Minibinder against arsenate reductase: substitution notes

The target is an arsenate reductase from the PVC group, an enzyme of the family that reduces arsenate to arsenite. The sequence used here may be one domain of it.

Target sequence: MNETRDRVGEPGGERRVSKLTLYGYKKCGTCKKAEKWLGEQGVDYTFVDITTDPPQRSVLKQAIEGERYEVKHLYNTSGKAYREGGWTEKRKTLSEAKQLDALAKNGRLIKRPIVTDGESFTIGFKEDVFAEVWG

The starting design is a 93-residue minibinder.

Starting design: EEEEEEEEEEEEELRYMAGLLYRLALAHGMEEYARLVAEAKNDPSASAEEKGRAYDRIREKLIKALGFEKEYDGDMNLEDFESLVERLIRKAQ

Backbone model:
């Protein structure tokens, strides 16, 4: 018998945990809360600095394709970049594509953290939402 | 026309930020900053955007006057700013 078969999904073996990416900022308290929650649950993740390596446009697009989030939820509306950029009015007139492009080019404009495994997404941190999506 | 709810949410966030600034200023005896926040909030000629920019300027100056520039990021979200304010209020008399 050739050794071409792998035993995937066998009961009693190790559980595979999807590796998450957390886009955040080291001085962000909300990001620290999210990281603490993930650590307490034993969930692996890679930390990416959202200010230097913001999510690409395609990742931001995926985040708003589900039912939980819309493009408006991607903005850090409390931030200086949002207000100085006039985004309250701009997001009402710009196409979704242009908004996603602008967000991908300015990580300070993006609400943090964004957590994803490539299929599911959370924006910001709420414990009940994290438990539902990552628990 | 269906954007009214989004504008209401942003205005509520601005009012909440103004409240945080007001409380922080009063807790530290910075009455002039509390007055500036109230004046910006109650200015009938200011749009929500103009009020928000005024709050940003007041916030930056107040944090600097209190000596906490190192803990401040102008792009911190509202939850993080709330947490900072609560810590700074606890440091007041």

It sits on a strongly basic part of the target, using helix 1, helix 3, the loop at 73–77 and the start of helix 4. On helix 1, binder E6, E7 and E10 form salt bridges with target K72, K92 and R91. On helix 3, D56 pairs with target R83 and E60 with target K80. In the loop, D73 and D75 reach target R108, and D80 on helix 4 meets target G29 and T30. Everything here is computed: the structures are models, and every effect on binding comes from a structure prediction model's scoring of the interface, not from an experiment. Each variant below is built on the reference, the best design so far.

1. The substitution is E60R, on helix 3. It is predicted to diminish binding severely, so the reference stays as it is. In the reference, binder E60 forms a salt bridge with target K80. With R60 the model settles on no reliable pose, so there are no new contacts to read. The likely reason is charge: arginine puts a positive group where a lysine was being neutralized.

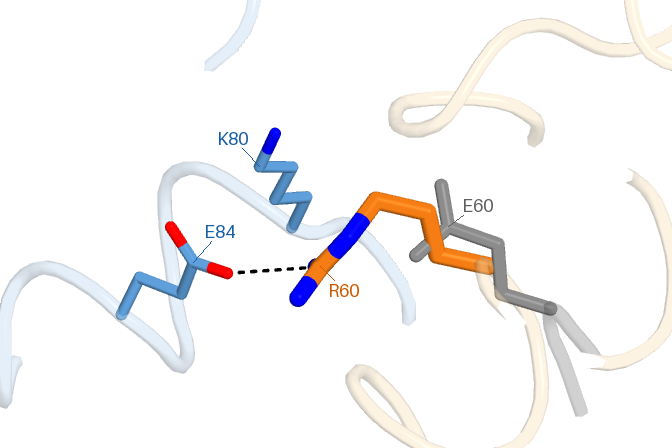
Close-up of E60R, with the old side chain gray, the new one orange, and target residues K80 and E84 blue. Only one of the repeated predictions is pictured each time, with dashes for its possible hydrogen bonds; some don't hold up in repeat predictions, and the text doesn't count them.

2. The substitution is D80Q, at the start of helix 4. Binding is predicted to diminish sharply, and the reference is kept. The side chain of binder D80 hydrogen-bonds to the backbone of target G29 and T30, and it also packs against C28 and G29. None of this can be traced in the variant, whose pose is not trustworthy. Glutamine is longer and uncharged, and probably cannot replace the compact acid here.

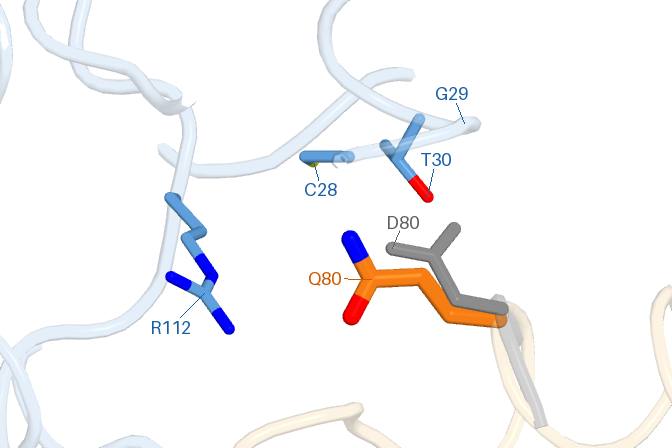
Close-up of D80Q, laid onto the earlier design's pose, with target residues C28, G29, T30 and R112.

3. The substitution is L78E, on helix 4. This variant is predicted to diminish binding by a large margin and is not carried forward. The one contact listed for binder L78 is a hydrogen bond from its backbone to target S78, which any residue could in principle make. The modelled pose is again unreliable. The contacts don't say what the leucine side chain contributes; a preference for a nonpolar group is a reasonable guess.

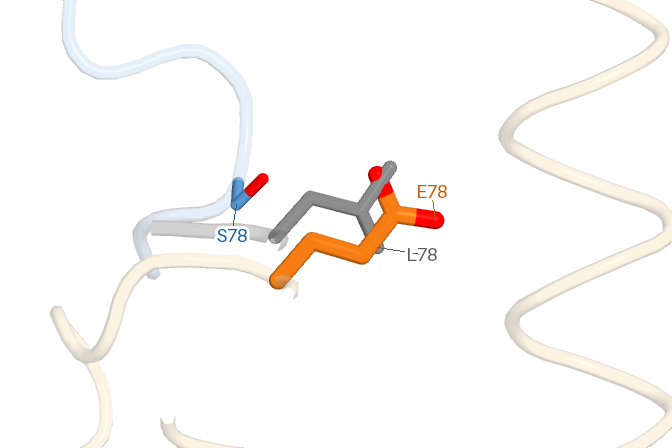
Close-up of L78E, with target residue S78.

4. The substitution is E9D, on helix 1. Binding is predicted to stay about the same, and the reference does not change. Neither E9 nor D9 holds a lasting contact with the target, which fits the flat result. Elsewhere, binder E49 comes near target E89, an unfavorable pairing of like charges, and binder E79 loses its salt bridge with target K33.

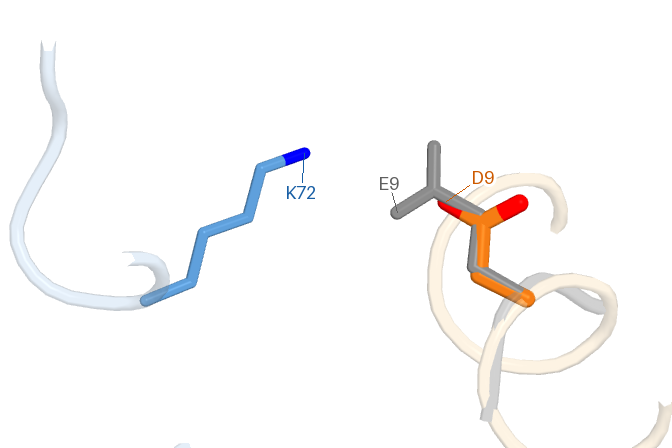
Close-up of E9D, with target residue K72.

5. The substitution is D75Q, in the loop before helix 4. It is predicted to weaken binding greatly, and the reference stands. Binder D75 is busy: its side chain forms a salt bridge with target R108 and hydrogen-bonds to the backbone of K80 and A81, while its own backbone bonds to N76 and R112. The variant yields no dependable pose. Loss of the negative charge facing R108 may be to blame, though glutamine is also longer.

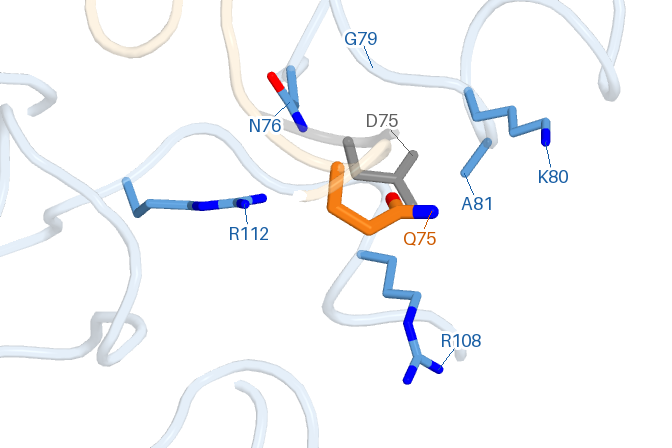
Close-up of D75Q, with target residues N76, G79, K80, A81, R108 and R112.

6. The substitution is D75E, at the same loop position. Here too a large drop in binding is predicted, and the reference is unchanged. Glutamate keeps the charge that could pair with target R108, yet the model finds no convincing pose. Charge alone is therefore not enough. The extra length of the side chain is the plausible problem, and it applies to glutamine as well.

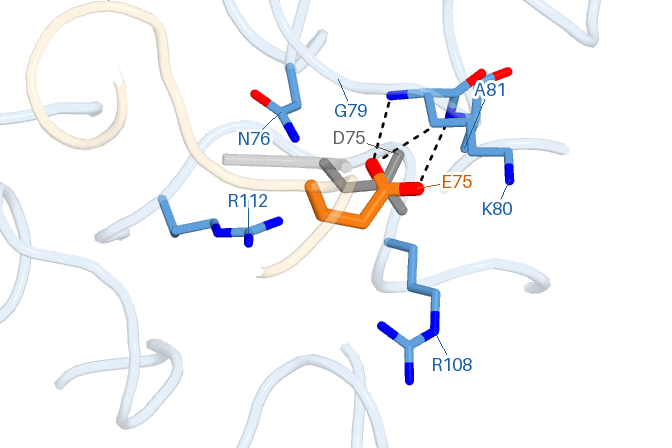
Close-up of D75E, with target residues N76, G79, K80, A81, R108 and R112.

7. The substitution is E7D, on helix 1. The prediction shows essentially no change in binding, so the reference remains. Binder E7 pairs with target K92, packs along it, and lies near the like-charged E89. D7 keeps the salt bridge but loses the packing and the closeness to E89. Holding on to the negative charge probably accounts for the even result.

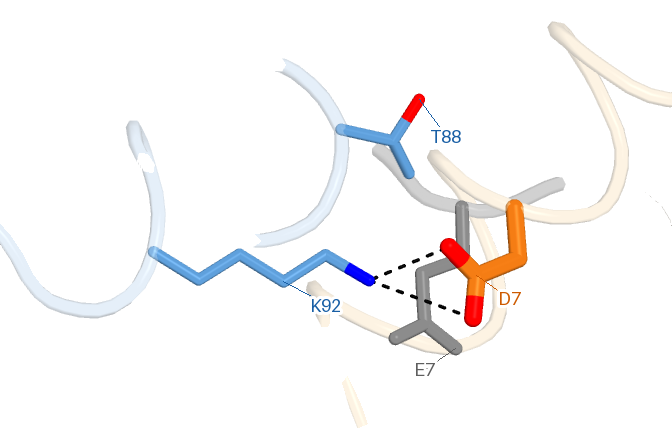
Close-up of E7D, with target residues T88 and K92.

8. The substitutions are E10D/M17Y/L78R, the first two on helix 1 and the third on helix 4. Together they are predicted to diminish binding, and none is kept. D10 pairs with target R91 and K92 but gives up the hydrogen bonds to Y82 and T88 that E10 makes. Y17 hardly meets target R83, where M17 had packed, and R78 retains the backbone bond to S78. Salt bridges from binder E6 and E7 also disappear. The variant cannot show which substitution does the harm.

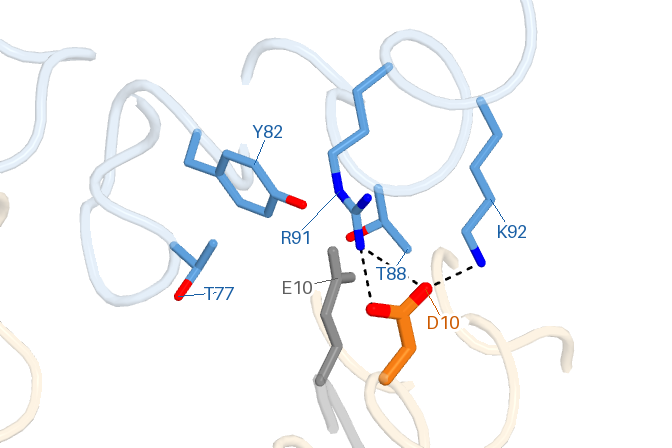
Close-up of E10D, with target residues T77, Y82, T88, R91 and K92.

9. The substitution is L78K, on helix 4. It is predicted to diminish binding, and the reference holds. The backbone hydrogen bond to target S78 is still there, so its loss cannot be the cause. Binder E10 no longer packs on target Y82, and E79 loses its bridge to K33. As with glutamate at this position, a charged side chain may simply suit the site less well than leucine.

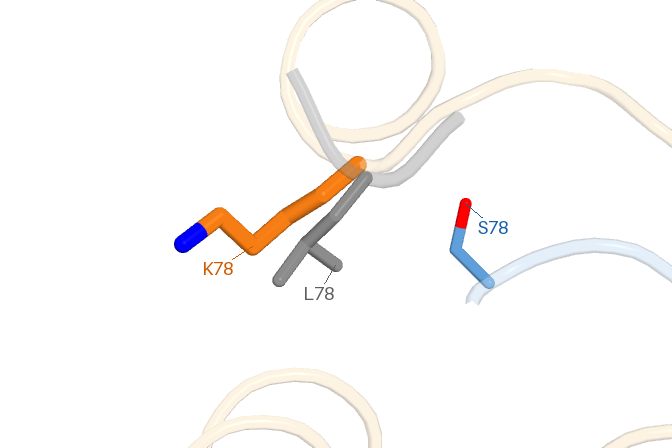
Close-up of L78K, with target residue S78.

10. The substitution is G52K, on helix 3. Binding is predicted to fall steeply, and the reference is retained. Binder G52 has only slight contact with target R83. No credible pose emerges for K52. Lysine adds both bulk and a positive charge close to an arginine, and either could explain the loss.

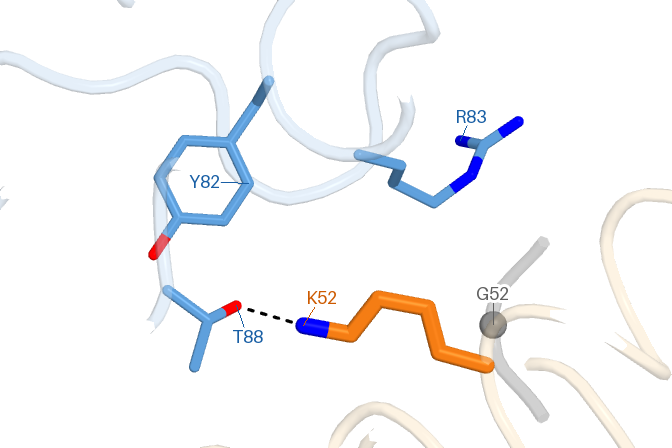
Close-up of G52K, with target residues Y82, R83 and T88.

11. The substitution is M17E, on helix 1. It is predicted to boost binding and becomes part of the reference. M17 packs on target R83, whereas E17 forms a salt bridge with it; that exchange of opposite charges is the likely gain. Binder E49 now packs on target G86 and T88, although it also nears E89. In return, E10 loses its packing on Y82 and D56 its packing on R83.

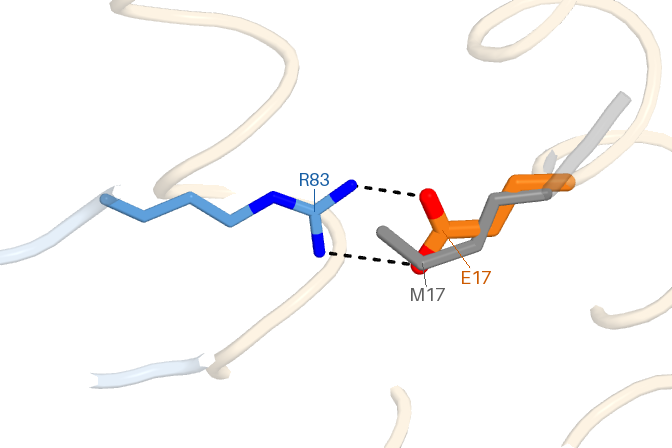
Close-up of M17E, with target residue R83.

12. The substitution is E10R, on helix 1. A severe loss of binding is predicted, and the reference, now carrying E17, is kept. There, binder E10 forms a salt bridge with target R91. The model offers no pose worth trusting for R10. Arginine would face R91 with the same charge, which is probably the trouble.

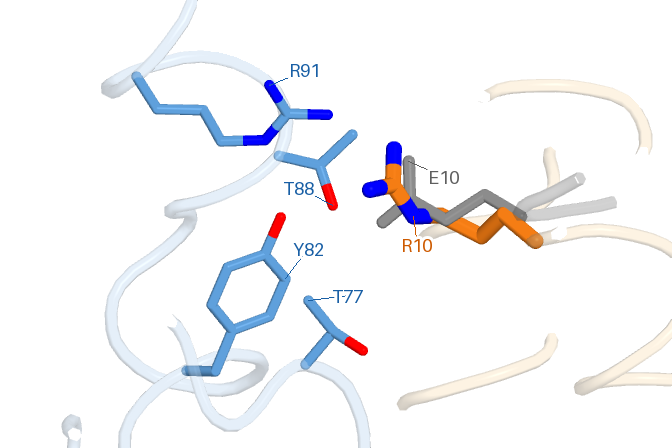
Close-up of E10R, with target residues T77, Y82, T88 and R91.

13. The substitution is G74P, in the loop. It is predicted to boost binding and is carried forward. The backbone hydrogen bond between binder residue 74 and target K80 is preserved, and P74 also packs on K80. The added nonpolar surface is a likely source of the improvement.

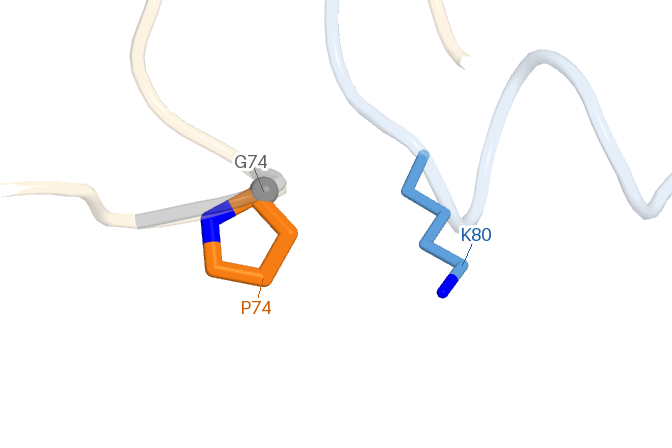
Close-up of G74P, with target residue K80.

14. The substitution is D56V, on helix 3. Binding is predicted to improve, and V56 joins the reference. In the current reference, D56 packs on target K80 but sits near the like-charged E84. V56 packs on both K80 and R83, and removing the repulsion from E84 may help. Binder E13 also gains a hydrogen bond to target T77, while R53 loses its packing on R83.

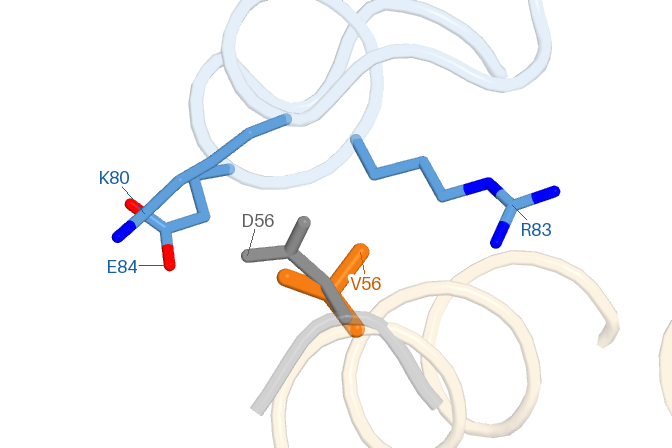
Close-up of D56V, with target residues K80, R83 and E84.

15. The substitutions are E9D/A48V/N77Q, on helix 1, helix 3 and the loop. The set is predicted to boost binding, and all three are carried forward. D9 gives up a salt bridge that E9 now has with target K72. V48 packs on target T88, which A48 only grazed. Q77 keeps the side-chain hydrogen bond to the backbone of R112 and adds packing on K111 and R112. The larger side chains at 48 and 77 may help, but their shares cannot be separated.

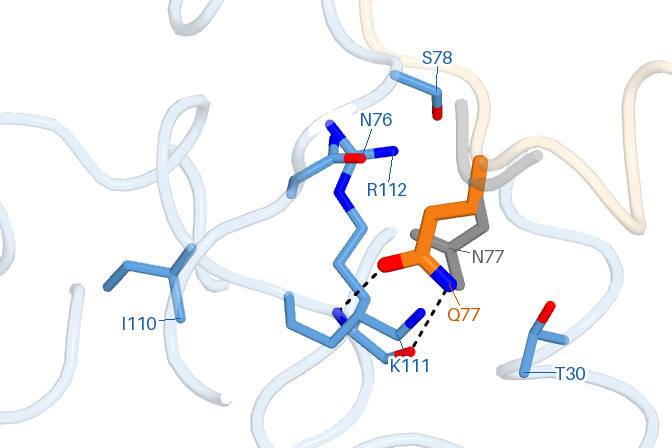
Close-up of N77Q, with target residues T30, N76, S78, I110, K111 and R112.

16. The substitutions are G52R/P74Y/D75Q, the first on helix 3 and the others in the loop. Binding is predicted to diminish drastically, and the reference is left alone. Before the change, the backbone of G52 bonds to target R83, P74 packs on K80, and D75 pairs with R108. No sound pose remains to compare. Blame cannot be assigned within the set, though D75Q alone, and lysine at 52, were each predicted to be very harmful in the starting design.

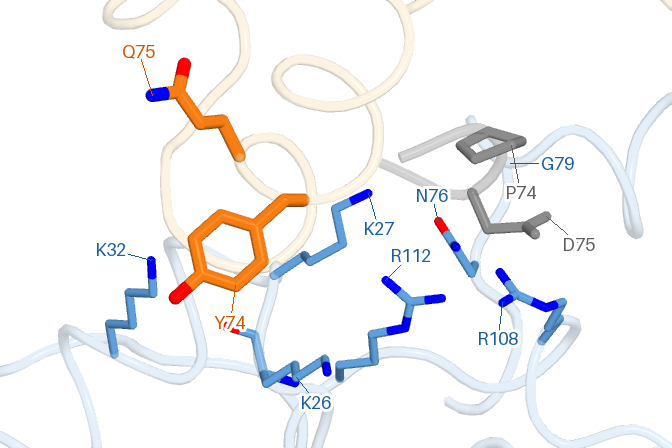
Close-up of D75Q and P74Y, laid onto the earlier design's pose, with target residues K26, K27, K32, N76, G79, R108 and R112.

The best design overall is the one from variant 15, carrying E9D/M17E/A48V/D56V/G74P/N77Q. It is predicted to bind far better than the starting design.

Final design: EEEEEEEEDEEEELRYEAGLLYRLALAHGMEEYARLVAEAKNDPSASVEEKGRAYVRIREKLIKALGFEKEYDPDMQLEDFESLVERLIRKAQ

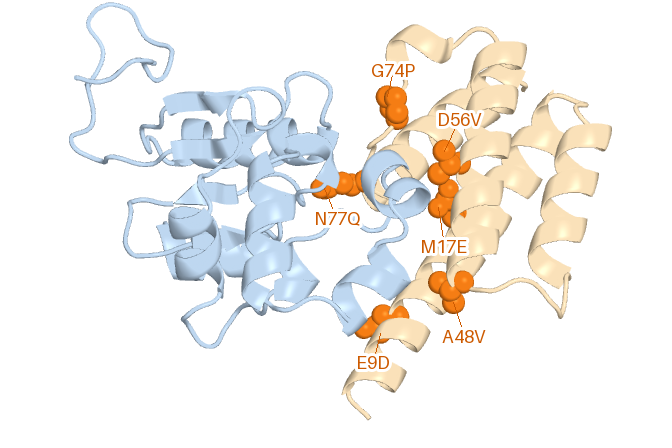
The whole final complex, with the target pale blue, the binder pale orange, and the side chains that differ from the start shown as orange spheres.

What this target wants from a binder, as far as the predictions go, is well-placed negative charge. They favor acids at 10, 17 and 60, facing target R91, R83 and K80; arginine at 10 or 60 is strongly disfavored. Position 7 accepts either acid opposite K92, and position 9 tolerates both as well. Length matters at 75, where aspartate is preferred over both glutamate and glutamine, and aspartate is also preferred over glutamine at 80, beside G29 and T30.

More acid is not always better. At 56, near target E84, valine is favored over aspartate. Proline at 74 suits the contact with K80 better than glycine does. Leucine is the safer choice at 78, since glutamate and lysine each lower the prediction, and arginine appears only in a losing set. Position 52 is best left as glycine: lysine fails there alone, and arginine fails in company. Valine at 48 and glutamine at 77 look useful, but they were tested only together, so their individual value remains open.